Biochemist: The target is a bacterial DUF5615 domain-containing protein, possibly just one domain of it. Where does our 82-residue minibinder sit?

Structural biologist: On a mostly helical patch of aromatic and aliphatic side chains, bordered by acidic ones. All structures and binding effects here are computed, not measured.

Biochemist: The target sequence is: MTGILADVNIQGHVDLLMDLVRSDEWIEFWQFLNLAYVTFGDVGLAEQASDADIWQLCQDQGYVLITSNRNQDSADSLEATIRARGSTDSLPVLTLADAERVRHDRQYAGRVVVSLIQTLLDVDAVRGAGRLYLP

The starting binder is: SVEELRRRFEAAIDAFRRRFPGVSEELIDELRDYFDSGALDVLRLPDLQRRVRAAIKPGDPEGERIKKEILHTLAARARASR

Structure prediction before any mutation:
């Protein structure tokens, strides 16, 4: 595991979560994890990259994707890609259950961070799960 | 290994007691209990971190090193149980 990749359309929401992750409450555990937080620009993904390409880059380069994308209505959707290509070693996709609440409810954002840190500390136990929700 | 993590953890606890002899025994007992449980209880980690931070002297690099080693060995122990 190399780090976390924020999906382009929720980068601002993930930036807010990362502010909490880097706070005094969590900073020692974030440093222990020794992970990068990266964006599409950092990894050379176009903003219109397909879900399949995004997912595959995450597996190839060791990123856990954070997204709000729950689309299942096509063969190239994120859900279809996970189903078709996922293995017992695949890194999970972490899906924000309510991205907008992250912006407006600090207690909720705190619960999301708890789930995020727990998942990252325990990532080997959740390899192959495909998709997990935050919180 | 868990044995190596225990040695690092106990060495950090010993250094913590030596440098900050006023530290509460309740905190030491809770840190040891958490380490021994091997549990990943992410709700307890921020509380333990706040209490360790409160027990060290501000602006003390050795105190910061001791804090980091305690917290990192707790996190590593929890991962080793998984």
């Amino acid at each position: 595991m190399t780090g976390i990749l924020a999906d382009v359309n929720i980068q601002g929401h993930v930036d807010l979560l990362m502010d909490l992750v880097r706070s005094d409450e969590w900073i020692e555990f974030w440093q222990f994890l020794n992970l990068a937080y990266v964006t599409f620009g950092d990894v050379g993904l176009a903003e219109q990259a397909s879900d399949a390409d995004i997912w595959q880059l995450c597996q190839d380069q060791g990123y856990v994707l954070i997204t709000s994308n729950r689309n299942q209505d096509s063969a190239d959707s994120l859900e279809a890609t996970i189903r078709a290509r996922g293995s017992t070693d695949s890194l999970p996709v972490l899906t924000l259950a309510d991205a907008e609440r992250v912006r407006h409810d600090r207690q909720y954002a705190g619960r999301v961070v708890v789930s995020l840190i727990q998942t990252l500390l325990d990532v080997d136990a959740v390899r192959g799960a495909g998709r997990l929700y935050l919180p | 290994s868990v044995e190596e993590l225990r040695r690092r953890f106990e060495a950090a606890i010993d250094a913590f007691r030596r440098r900050f002899p006023g530290v509460s025994e309740e905190l030491i007992d809770e840190l040891r209990d958490y380490f021994d449980s091997g549990a990943l209880d992410v709700l307890r980690l921020p509380d333990l971190q706040r209490r360790v931070r409160a027990a060290i002297k501000p602006g003390d690099p050795e105190g910061e090193r001791i804090k980091k080693e305690i917290l990192h060995t707790l996190a590593a122990r929890a991962r080793a149980s998984r």

Take H72N. The binder's His72, in helix 4, hydrogen-bonds to the backbone of target Glu28 and rests against Phe32. Is this candidate predicted to bind better?

Structural biologist: No, predicted far worse, with no reliable pose. Asparagine can hydrogen-bond, but probably lacks histidine's reach and ring.

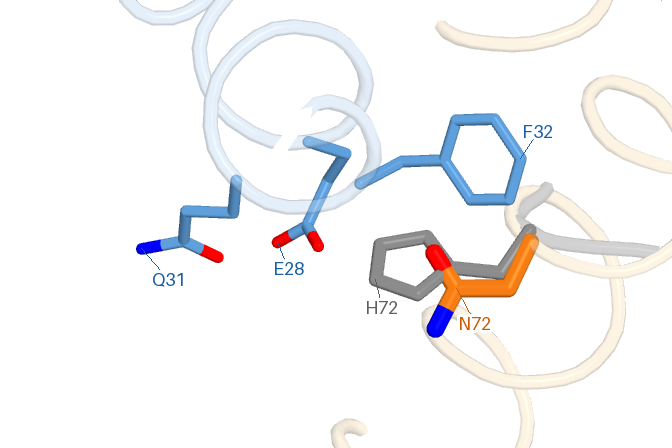
H72N beside target Glu28, Gln31 and Phe32, with the old side chain gray, the new one orange and target residues blue. In every panel, a dashed line is a polar contact in that particular model; the text counts only contacts that most of the models share.

Biochemist: Binder Val42, in helix 3, nestles against target Trp26, Val114, Ile117 and Gln118. Up, down or flat for V42L?

Structural biologist: Flat, as predicted. Leucine keeps Val114 and Gln118 but loses the other two, so the extra carbon apparently buys nothing. We keep valine.

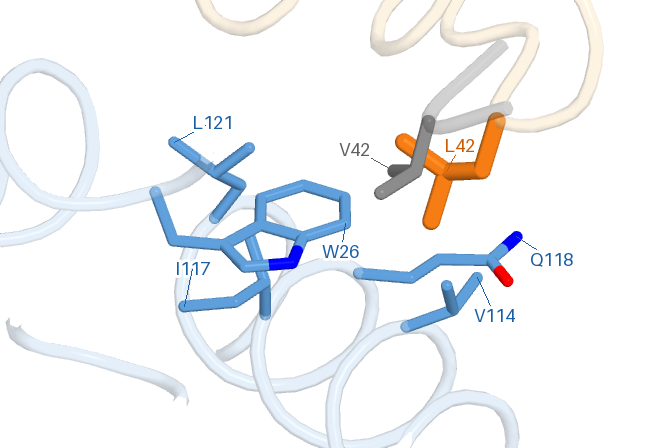
V42L among target Trp26, Val114, Ile117 and Gln118.

Biochemist: Binder Ala76, in helix 4, touches target Phe32. Does A76L cost us anything?

Structural biologist: Yes, predicted binding drops, and the placement becomes uncertain. There may be too little room for leucine against that ring.

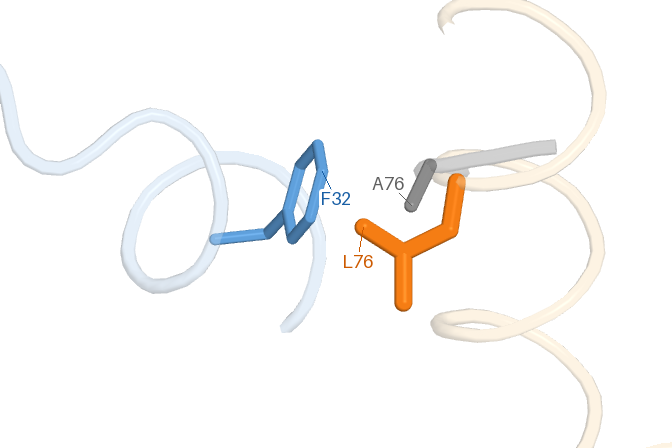
A76L next to target Phe32.

Biochemist: Binder Arg53, in helix 3, lies against target Asp24. After R53D, is binding more or less avid?

Structural biologist: Much less, the prediction suggests, and no dependable pose emerges. A carboxylate here would plausibly repel Asp24.

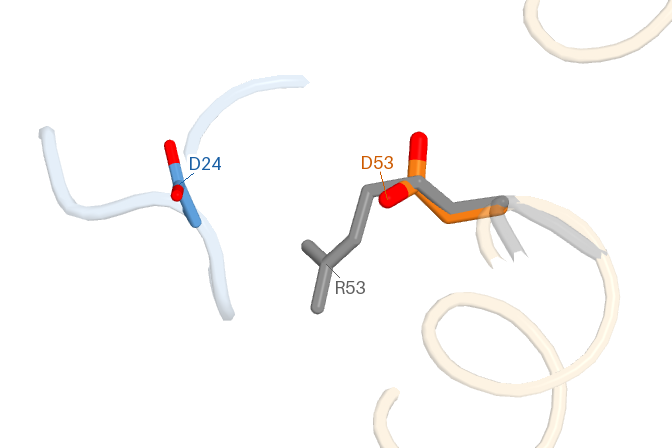
R53D near target Asp24.

Biochemist: Binder Lys67, in helix 4, forms a salt bridge with target Glu28. Does K67E strengthen, weaken or preserve binding?

Structural biologist: Weakens it greatly, by this estimate, leaving the docking unresolved. Attraction likely becomes repulsion, especially with the binder's Glu64 already close to Glu28.

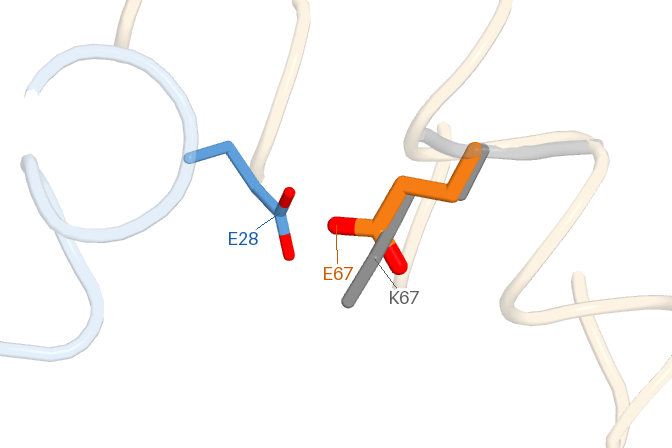
K67E near target Glu28.

Biochemist: Its neighbor Lys68 only grazes target Glu28 and Gln31. Is K68E predicted to be the better binder?

Structural biologist: No, predicted far worse, without a trustworthy pose. Another negative charge near Glu28 could be responsible.

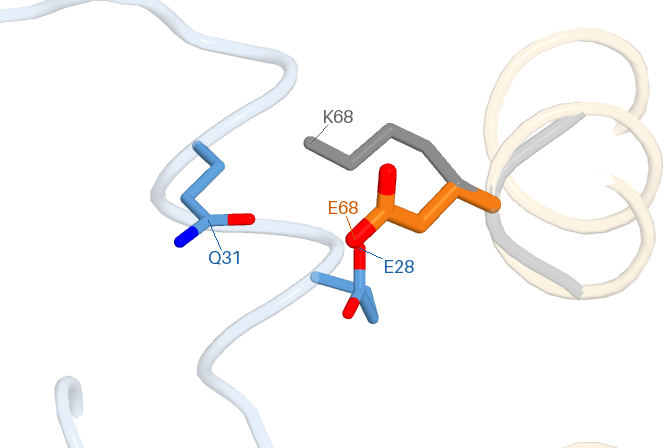
K68E beside target Glu28 and Gln31.

Biochemist: And K68V, putting an uncharged residue at that same light contact: up, down or flat?

Structural biologist: Sharply down in the prediction, again with no settled pose. So added repulsion cannot be the whole story. Lysine's positive charge or length may matter, though its sparse contacts don't explain so large an effect.

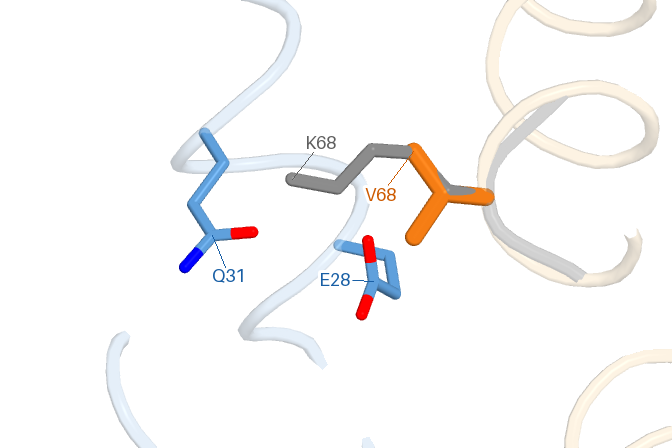
K68V beside target Glu28 and Gln31.

Biochemist: Binder Gln49, in helix 3, hydrogen-bonds to the target's Asp24 backbone and touches Phe29. Does Q49L cost anything?

Structural biologist: Yes, a great deal of predicted binding, and the pose is undetermined. Leucine's side chain cannot hydrogen-bond, which presumably suits this polar edge poorly.

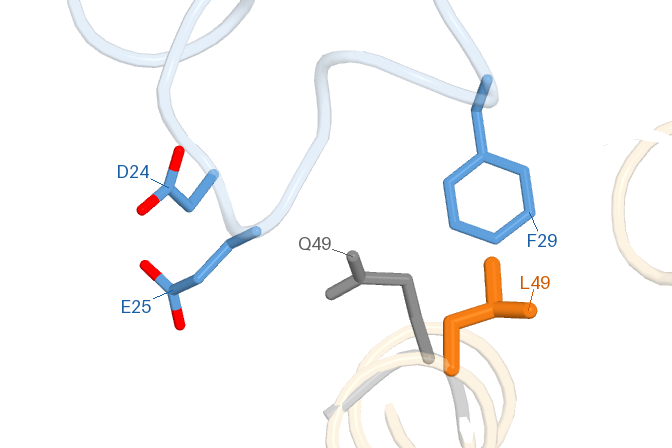
Q49L near target Asp24, Glu25 and Phe29.

Biochemist: Back to binder Val42, against target Trp26, Val114, Ile117 and Gln118. More or less avid after V42E?

Structural biologist: Less, the model suggests, with no convincing placement. This largely greasy pocket accepts leucine but probably resists burying a charge.

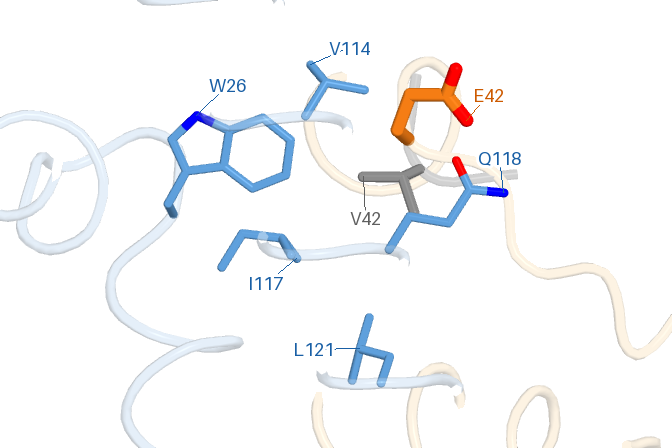
V42E among target Trp26, Val114, Ile117 and Gln118.

Biochemist: What is your estimate for H72Y, replacing the histidine that meets the target's Glu28 backbone and Phe32?

Structural biologist: It weakens binding greatly, by this estimate, and gives no firm pose. Tyrosine has a ring and a hydrogen-bond donor, but its hydroxyl likely sits too far out.

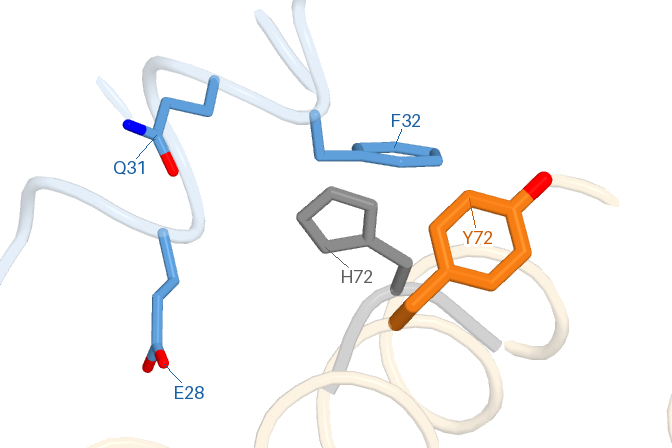
H72Y beside target Glu28, Gln31 and Phe32.

Biochemist: Is H72F, facing the same Glu28 backbone and Phe32, predicted to beat histidine?

Structural biologist: No, predicted far worse, with its placement also in doubt. Phenylalanine cannot make the hydrogen bond. Together, the three substitutions suggest this spot needs a compact ring and a well-placed donor at once.

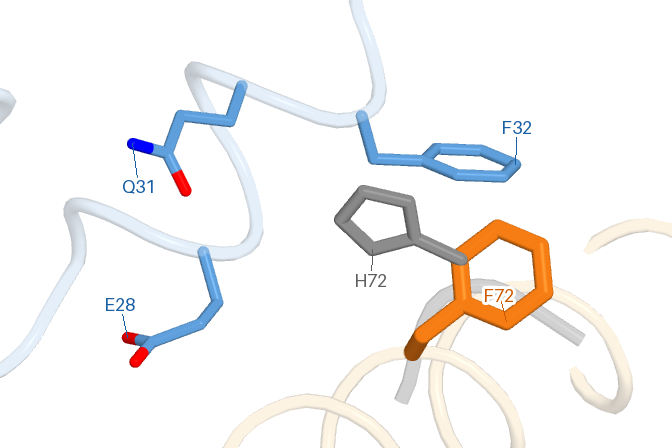
H72F beside target Glu28, Gln31 and Phe32.

Biochemist: Binder Ala75, in helix 4, touches target Phe32. Up, down or flat for A75E?

Structural biologist: Far down, as computed, with no credible pose. The carboxylate would probably face nonpolar side chains with nothing to pair with.

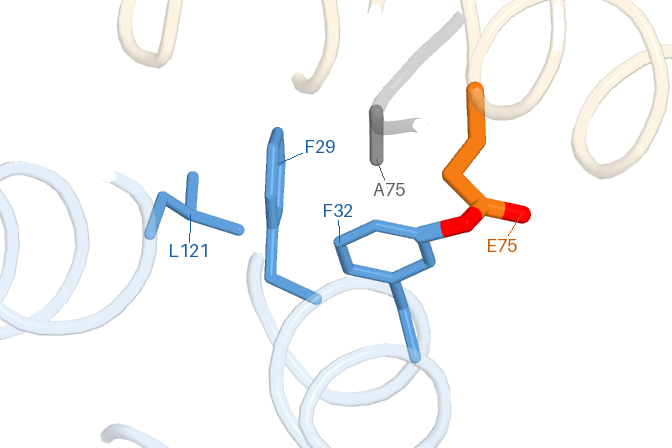
A75E facing target Phe29, Phe32 and Leu121.

Biochemist: Does A75L, at that same contact with Phe32, cost us anything?

Structural biologist: No, it gains substantially in predicted binding and becomes the running best. Leu75 reaches target Phe29, Phe32 and Leu121, likely filling a hydrophobic hollow that alanine leaves empty.

The interface shifts too. Binder Pro46 now meets Phe29, Lys68 hydrogen-bonds to Gln31, and His72 leans on Gln31. Meanwhile binder Leu40 stops packing against Gln118, and Gln49 loses its Asp24 and Phe29 contacts.

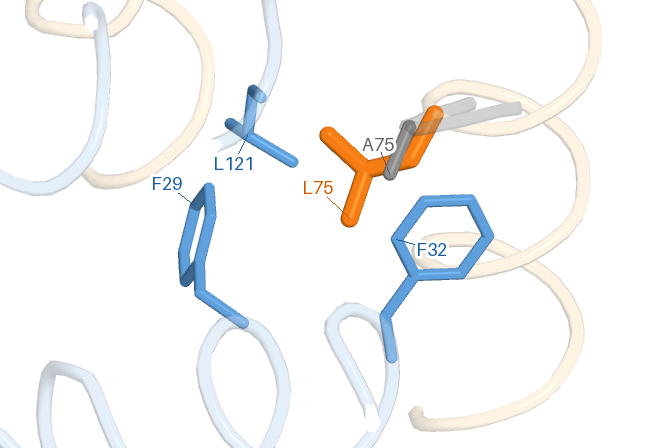
A75L facing target Phe29, Phe32 and Leu121.

Biochemist: With Leu75 in place, binder Leu43 in helix 3 rests on target Val114. More or less avid after L43Q?

Structural biologist: Apparently neither; predicted binding looks unchanged. Glutamine only brushes Val114, so that contact seems to contribute little. Leu43 stays.

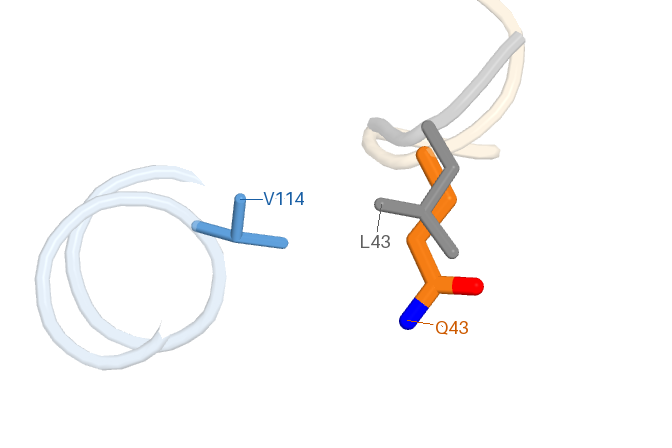
L43Q near target Val114.

Biochemist: Binder Pro46, also in helix 3, sits against target Trp26 and Phe29. Does P46W strengthen, weaken or preserve binding?

Structural biologist: Strengthens, by this estimate, so it joins A75L in the running best. Trp46 keeps Trp26, gives up Phe29 and hydrogen-bonds to target Glu25. The backbones of binder Leu40 and Val42 gain hydrogen bonds to Gln118, and Gln49 gains one to the Glu25 backbone. The benefit could come from the indole, or from helix 3 settling differently without proline.

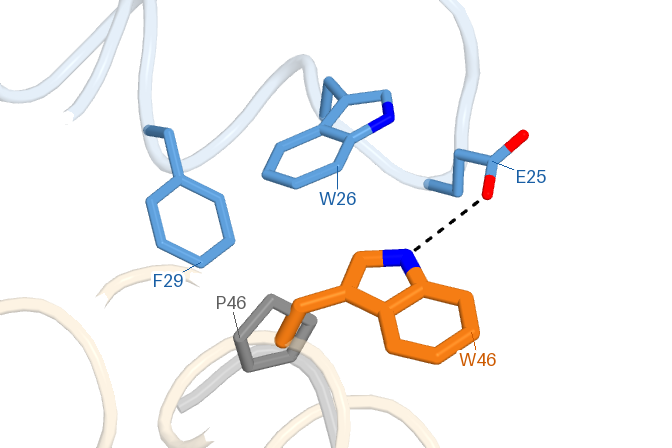
P46W beside target Glu25, Trp26 and Phe29.

Biochemist: Binder Leu71, in helix 4, contacts target Glu28 and Phe29. Is L71I predicted to be better?

Structural biologist: No, predicted comparable. Isoleucine keeps Glu28 but loses Phe29, while binder His72 gains packing against Glu28, perhaps compensating. We retain leucine.

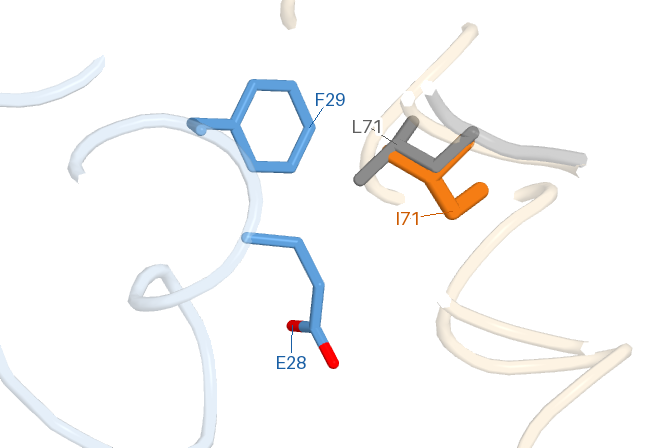
L71I beside target Glu28 and Phe29.

Biochemist: Binder Trp46 hydrogen-bonds to target Glu25 and lies against Trp26. Up, down or flat for W46T?

Structural biologist: Flat in the prediction, so Trp46 stays. Threonine touches Trp26 and Phe29 without the Glu25 bond, and binder Gln49 switches its hydrogen bond from the Glu25 backbone to Glu28. Since so small a residue does about as well, removing proline may matter more than adding the indole.

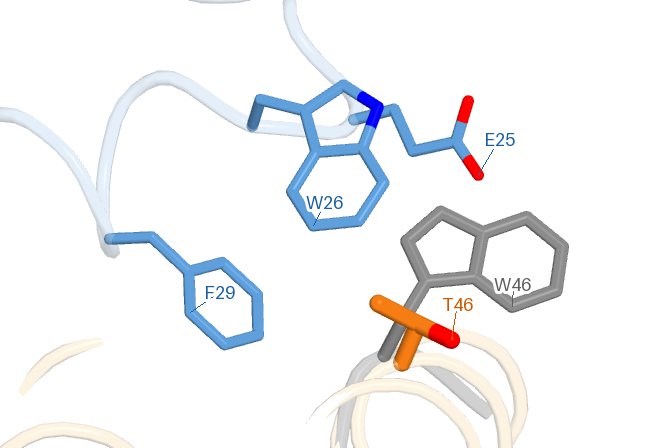
W46T beside target Glu25, Trp26 and Phe29.

Biochemist: Which design comes out best overall?

Structural biologist: The one carrying A75L and P46W. It is predicted to bind far better than the start, with a confidently modelled interface.

Its sequence is: SVEELRRRFEAAIDAFRRRFPGVSEELIDELRDYFDSGALDVLRLWDLQRRVRAAIKPGDPEGERIKKEILHTLLARARASR

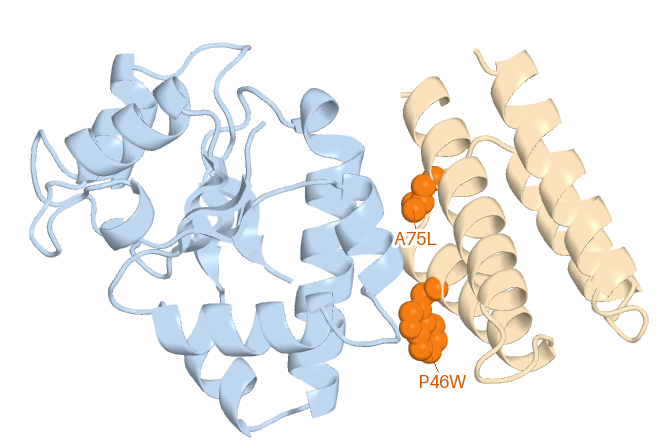
The final complex, with the target pale blue, the binder pale orange and side chains that differ from the start as orange spheres.

Biochemist: So what does this target want from a binder?

Structural biologist: The predictions favor a hydrophobic center with well-matched polar edges. On binder helix 4, that means leucine at 75 against target Phe29, Phe32 and Leu121, a small residue at 76, and histidine at 72 for the Glu28 backbone and Phe32. Lysines at 67 and 68 suit target Glu28 and Gln31.

On helix 3, they favor valine or leucine at 42, tryptophan or threonine over proline at 46, hydrogen-bonding glutamine at 49, and arginine over aspartate at 53. Positions 43 and 71 tolerate the substitutions tried.

They argue against acidic side chains near target Asp24 and Glu28 or at the nonpolar contacts of binder positions 42 and 75, against extra bulk at 76, and against trading His72, Lys68 or Gln49 for a purely hydrophobic residue.